Ranking nanobody variants against a nucleoside diphosphate kinase regulator

The target is a nucleoside diphosphate kinase regulator from Bacteroidia, or possibly one domain of it: MEEKIKITELDYTRLSNLVGLARKEKGIELKNLEALAHEIKRAEKVNSKEISSEFITMNSIVHVENIDTQKPMKIKIVYPKEADFTKGHVSVLSPLGSALLGYKVGDTVQFEAPRGKVSIKILAIEYQPEANGEYAI

The starting binder is a nanobody (VHH) of 119 residues: EVQLVESGGGLVQPGRSLTLSCAASGFSVYYFPMGWYRQAPGKQRELVAAIDGRGILYADSVKGRFTISRDNAKNSIYLQMNSLRPEDTALYYCARDDFFDLPGLYLYWGQGTQVTVSS

Structure prediction before any mutation:
């Protein structure tokens, strides 16, 4: 994977703390956690006021599509304590959440699921905090 | 390796209670949507209850009688089943769901535990 994802400096700081805490927990899925840790460490860090509105950041609301089923989905990428499947709020530590962070509209991302690889196309970002002047979330 | 082991099923009389347990290994129940499904003979598997960070959902047929909970220290989820009825008879499965809105594509399943409610 040659292209770096883009994340805000704030998201990098908070995600680094999350990864550090999660590494201490028994039973956590190490492959997914380490893949996320690797991606955020190598990521291009951008000031929250300068990140393009086309990139998925923490707390972004996005429209995506499962390529195989063509099912559209609206999700919000959140921290684990804020996950709420009844509202489509997906943890950044989940395979789907971690696969989407830092990618942009038009990208296709993949992650492994029990029934095989899943490919998700990013259709649109409905809400990005930084594009709406919310730099502290 | 993700593993889910259900326990606590059995034969009980109508009106009684059971608590189902599910021990998880290979991941933390704190970070993933978890749920209980059931399948009666000749019927499709149906969601009974689900839980994640802030979300809790119950099937209409069990609201007010069943309670899902989790214990992060024991890496387990539970289903407290009160006021059991014969129609609750089923094989109960613990599941981890990586994205709850996609039916069946992202589920990890246990082997199931049988609950039978009859005189």
């Amino acid at each position: 994977m040659e292209e770096k994802i883009k994340i805000t400096e704030l998201d990098y700081t908070r995600l680094s703390n999350l990864v550090g805490l999660a590494r201490k927990e028994k039973g956590i899925e190490l492959k997914n956690l380490e893949a996320l840790a690797h991606e955020i460490k190598r990521a291009e860090k951008v000031n929250s006021k300068e990140i393009s509105s086309e990139f998925i950041t923490m707390n972004s609301i996005v429209h995506v599509e499962n390529i195989d089923t063509q099912k559209p989905m609206k999700i919000k990428i959140v921290y684990p304590k804020e996950a709420d499947f009844t509202k489509g709020h997906v943890s950044v530590l989940s395979p789907l959440g971690s696969a989407l962070l830092g990618y942009k509209v038009g990208d296709t991302v993949q992650f492994e699921a029990p029934r095989g690889k899943v490919s998700i196309k990013i259709l649109a970002i409905e809400y990005q905090p930084e594009a709406n002047g919310e730099y502290a979330i | 390796e993700v593993q889910l082991v259900e326990s606590g099923g059995g034969l009980v009389q109508p009106g009684r209670s059971l608590t189902l347990s599910c021990a998880a290994s290979g991941f933390s129940v704190y970070y993933f949507p978890m749920g209980w499904y059931r399948q009666a003979p000749g019927k499709q598997r149906e969601l009974v209850a689900a839980i994640d960070g802030r979300g809790i959902l119950y099937a209409d047929s069990v609201k007010g009688r069943f309670t899902i909970s989790r214990d992060n220290a024991k890496n387990s989820i539970y289903l407290q089943m009160n006021s059991l009825r014969p129609e609750d008879t089923a094989l109960y499965y613990c599941a981890r769901d990586d994205f709850f809105d996609l039916p069946g594509l992202y589920l990890y399943w246990g082997q199931g535990t049988q609950v039978t409610v009859s005189s």

Numbering runs sequentially along each chain and follows no antibody scheme. All structures and outcomes here are computed predictions, and none has been measured in an experiment.

All three binder loops reach the site. CDR1 lies against target E25, G27, I28, P80, K81 and L93. CDR2 follows target E82 to F85, hydrogen bonding to the backbone and resting against F85. CDR3 covers a hydrophobic surface that includes target M73, V90, P95, L96 and F111, with the charged E29 and K71 also in contact. Each candidate is made from the running best and compared with it, and edits always name binder residues.

The first candidate is I51L+G53E, in CDR2. Binder I51 only grazes target F85, while binder G53 shares a backbone hydrogen bond with target A83. Predicted affinity falls sharply, and the start remains the running best. The model cannot place this binder with confidence, so there are no new contacts to read. A glutamate near target E82 and D84 may be repelled, or leucine may shift the base of the loop, but the two effects cannot be separated.

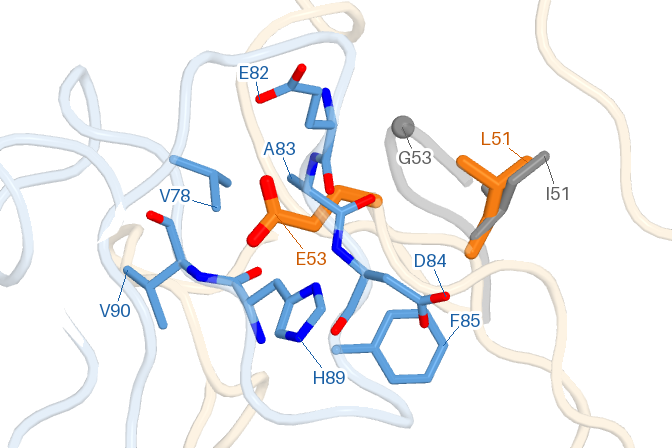
I51L+G53E laid onto the earlier pose near target E82, A83, D84 and F85, with old side chains gray, new ones orange and target residues blue. In every panel, a dashed line is a polar contact in that particular model; the discussion ignores those that don't recur across predictions.

Next comes G53N alone, replacing the same glycine that bonds to target A83. The candidate ranks better and becomes the running best. Binder N53 gives up that bond, hydrogen bonds to the backbone of target P80 and leans on target K81. Binder R54 gains a bond to the K81 backbone, while binder D52 loses its packing against target A83. A short, neutral amide probably suits this spot because it can pair with exposed backbone groups without adding charge.

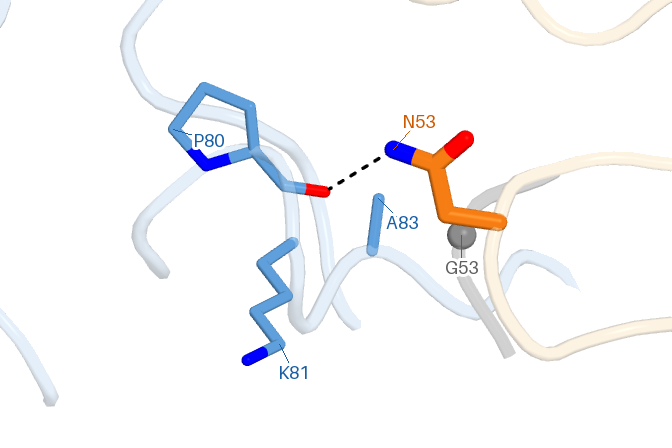
G53N beside target P80, K81 and A83.

In CDR3, G104W replaces a glycine that makes a backbone hydrogen bond to target R115. Predicted affinity is essentially unchanged, and the edit is not kept. The tryptophan finds no lasting partner, although binder L105 now rests against R115. The lost bond and the added packing may roughly cancel.

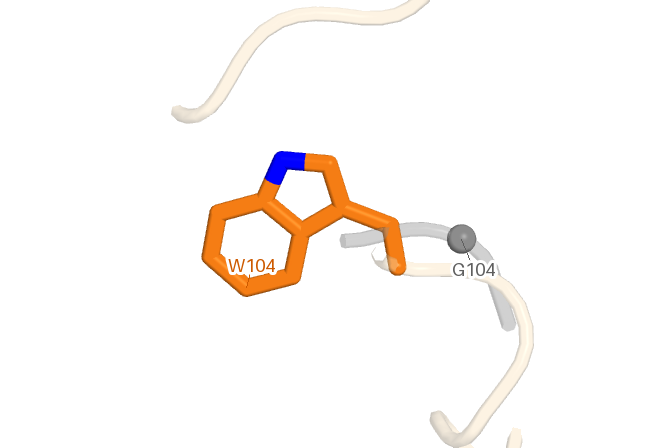
G104W, with no target residue near enough to be drawn.

F32L changes a CDR1 phenylalanine that lightly brushes target E29 and P95. This candidate comes out far behind in the prediction and is dropped. No reliable binding geometry emerges, and such light contacts do not explain so large a loss. The aromatic ring may support the shape of the binder's own loops in a way leucine cannot.

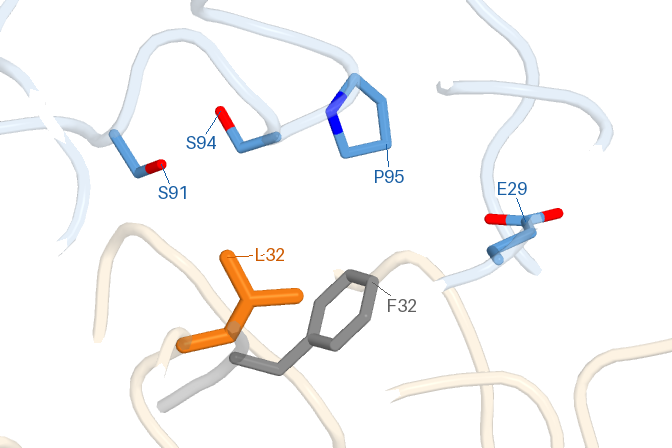
F32L near target E29, S94 and P95.

G55R puts arginine in place of a CDR2 glycine that skims target A83 to T86. Predicted affinity decreases steeply, so the glycine stays. The complex is no longer modelled with confidence, even though a positive charge near target D84 looks attractive on paper. Glycine allows backbone angles that other residues disfavor, and this turn may need those angles or have no room for a large side chain.

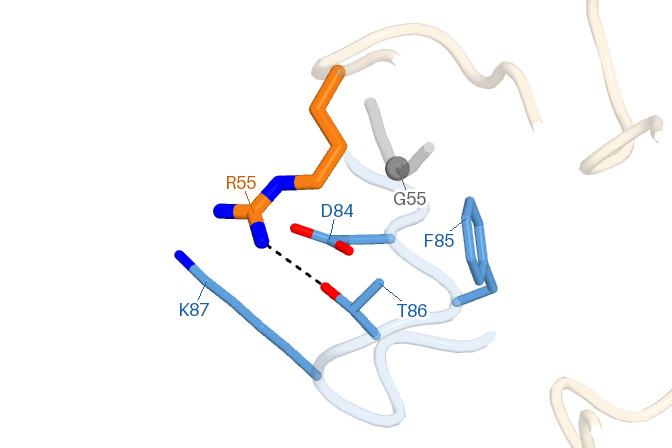
G55R beside target D84, F85, T86 and K87.

I56T+D101L alters two loops. Binder I56 has marginal contact with target F85 and T86. In the running best, binder D101 holds target K71 through a backbone hydrogen bond, packing and a salt bridge. The pair ranks far worse and is discarded. Its placement on the target is uncertain. Removing the charge that faces K71 is a plausible cost, but a smaller, more polar residue at 56 could also unsettle CDR2.

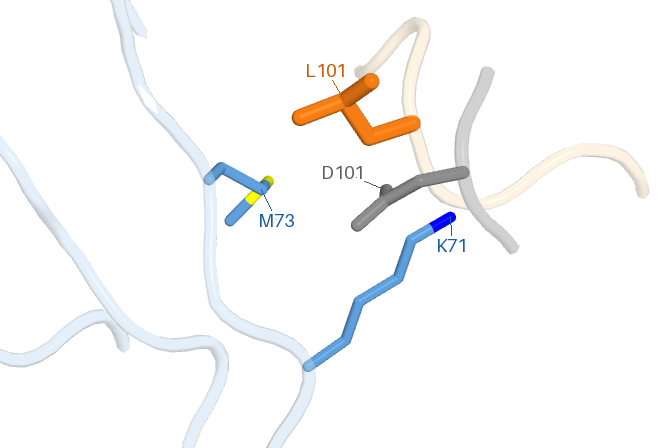
D101L beside target K71 and M73.

With G104E, the glycine bonded to target R115 becomes glutamate. Predicted affinity rises, and the edit joins G53N in the running best. The backbone bond to R115 survives. Binder F99 gains packing against target I75 and V90, while binder Y106 loses contact with target A113 and V118. Unlike tryptophan, glutamate keeps the bond and offers a charge complementary to arginine, which may help seat the loop, although no salt bridge is seen.

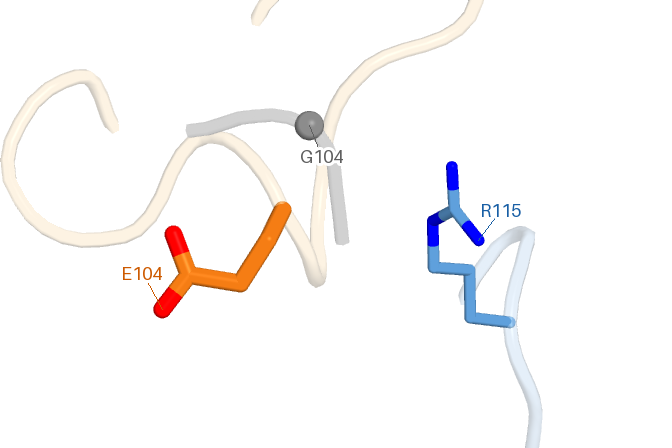
G104E beside target R115.

L57Y replaces a CDR2 leucine that sits against target F85. The edit is expected to hurt, and leucine is retained. Tyrosine still meets F85, and binder D101 gains packing against target K71, but binder F99 loses target I75 and V90. The larger ring may nudge the whole binder, loosening hydrophobic contacts in another loop.

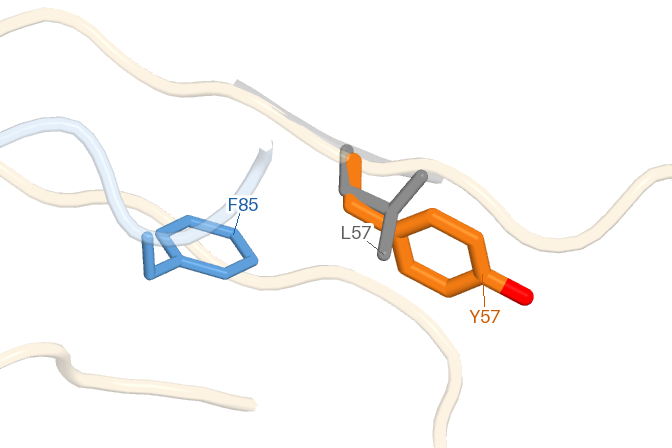
L57Y beside target F85.

F27Y+D101E combines two conservative edits. Binder F27 bonds backbone to backbone with target G27, and binder D101 has a backbone bond to target K71. Predicted affinity decreases, and neither edit is carried forward. Both bonds persist, and E101 adds packing and a salt bridge with K71, yet binder Y106 loses target F111. That loss may outweigh the salt bridge, since exposed charge pairs often contribute little. Neither edit can be blamed individually.

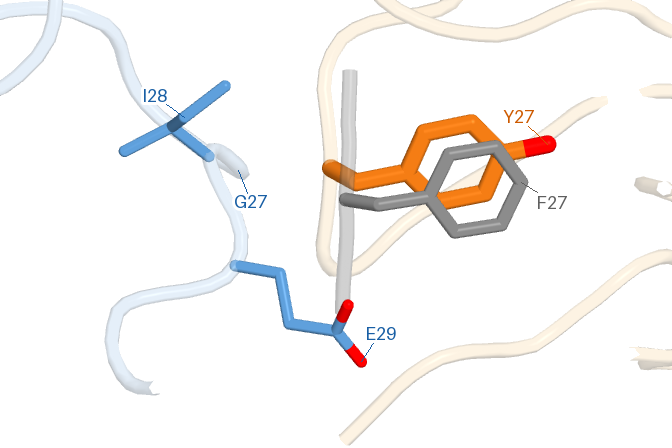
F27Y near target G27, I28 and E29.

G55I tries a branched hydrophobic residue at the glycine bordering target A83 to T86. It ranks far worse, leaving the running best as it is. The model finds no dependable arrangement of the two chains. Since arginine and isoleucine differ so much and fare alike, the likely issue is space or backbone shape more than charge.

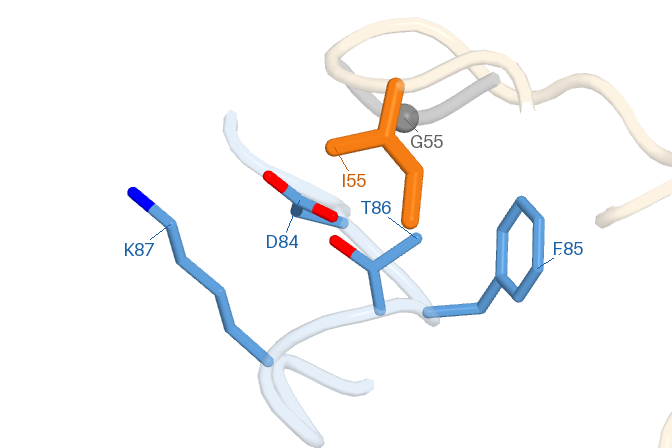
G55I laid onto the earlier pose beside target D84, F85, T86 and K87.

A50I enlarges a CDR2 alanine that touches target F85. Predicted affinity falls a long way, and alanine stays. Isoleucine still touches F85, binder F32 gains packing against target P95, and binder D101 gains packing and a salt bridge with target K71. However, binder L102 loses target K71 and M73, and binder Y106 loses target F111. Extra bulk at 50 seems to disturb the seating of CDR3.

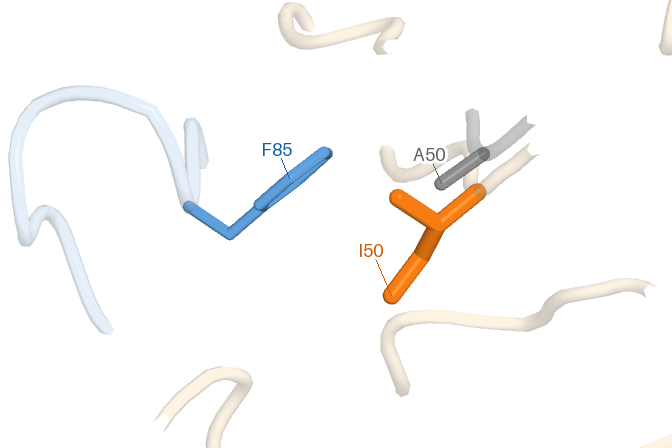
A50I beside target F85.

I56V+L102A shortens two side chains. Binder I56 lies at the edge of target F85 and T86, and binder L102 nestles against target N66, K71 and M73. The pair comes out far behind in the prediction and is set aside. There is no trustworthy complex to inspect. Alanine would plausibly give up much of the leucine's packing, but both candidates that alter I56 fare very poorly, so that position may matter too.

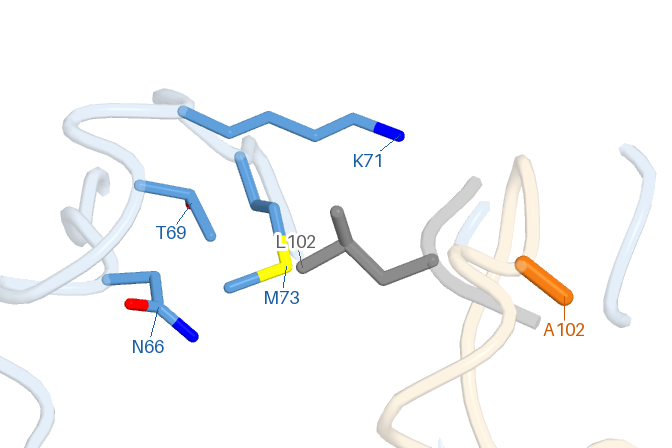
L102A near target N66, K71 and M73.

F32Y+P33I edits neighbors in CDR1. Binder F32 makes only glancing contact with target E29 and L93 to P95, and binder P33 has no consistent partner on the target. Predicted affinity increases, and both edits enter the running best. Y32 now lies against target I28, and I33 reaches target F85. Binder S28 and Y31 gain packing against target G27, and binder Y106 regains target A113. In exchange, binder F27 loses its bond to target G27, Y31 its packing against target E25, and binder L102 its contact with target M73. Keeping a ring at 32 while adding a hydrophobic side chain at 33 probably fills out the interface, though the credit belongs to the pair.

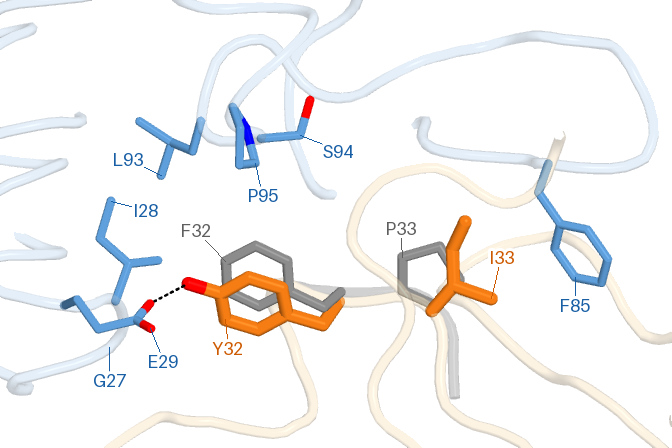
F32Y+P33I among target I28, E29, F85, L93 and P95.

A50W+N53F places two aromatic residues in CDR2. Binder A50 touches target F85, and binder N53 bonds to the backbone of target P80. Together the edits are expected to hurt greatly, and they are not kept. W50 still contacts F85 and F53 rests on target K81, but the P80 bond is gone and binder Y106 again loses target F111. This echoes A50I and suggests crowding at 50, with the missing hydrogen bond a possible further cost.

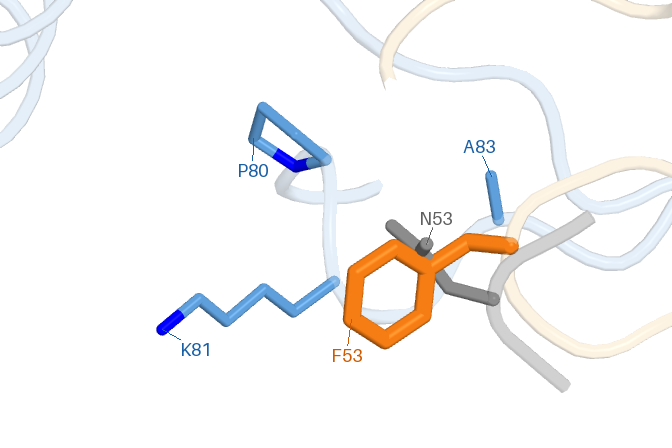
N53F beside target P80, K81 and A83.

P103D+Y106F lies in CDR3. Binder P103 makes no stable contact with the target, while binder Y106 sits against target F111, A113 and V118. The candidate comes out ahead in the prediction and becomes the running best. D103 likewise has no stable partner, and F106 keeps the tyrosine's contacts and adds target P95. Removing the hydroxyl may suit this nonpolar patch, although an effect of D103 on loop shape cannot be excluded.

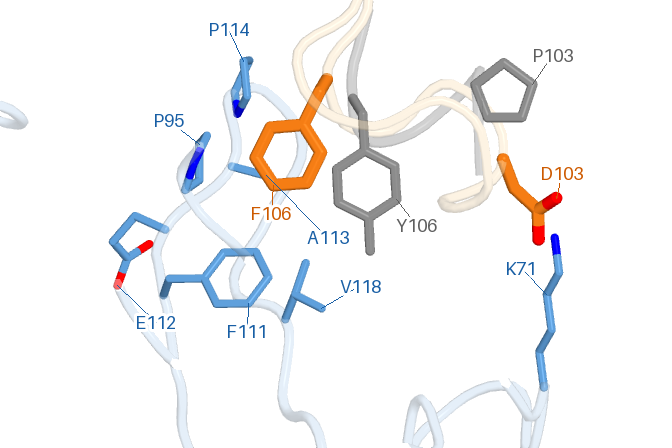
P103D+Y106F near target K71, P95, F111, A113 and V118.

The best design overall carries F32Y+P33I+G53N+P103D+G104E+Y106F. It ranks far better than the start, and its interface is predicted with confidence. Its sequence is: EVQLVESGGGLVQPGRSLTLSCAASGFSVYYYIMGWYRQAPGKQRELVAAIDNRGILYADSVKGRFTISRDNAKNSIYLQMNSLRPEDTALYYCARDDFFDLDELFLYWGQGTQVTVSS

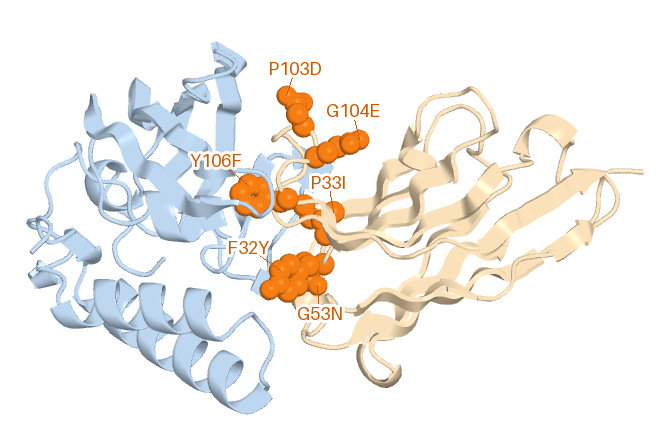
The whole final complex, with the target pale blue, the binder pale orange and the side chains that differ from the start as orange spheres.

The predictions favor a binder that surrounds target F85 with hydrophobic side chains of well-matched size: I33, a small A50, L57 and F100. Next to them, binder D52, N53 and R54 hydrogen bond to the target backbone between P80 and F85, with a short amide favored at 53 and glycine at 55. In CDR1, aromatic residues at 31 and 32 cover target I28.

In CDR3, the predictions favor nonpolar side chains at 99, 102 and 106, facing the surface formed by target M73, I75, V90, P95, L96 and F111. Polar contacts complete the interface: binder R96 pairs with target E29, and the acidic binder residues D101 and E104 make backbone bonds to target K71 and R115.

The edits to avoid are added bulk at binder 50, 55 or 57 and loss of the ring at 32. Trimming binder I56 or L102 and replacing D101 are also suspect, though the evidence comes only from paired edits. A new contact does not by itself raise predicted affinity, and candidates that gain a salt bridge to target K71 while losing hydrophobic packing in CDR3 rank worse.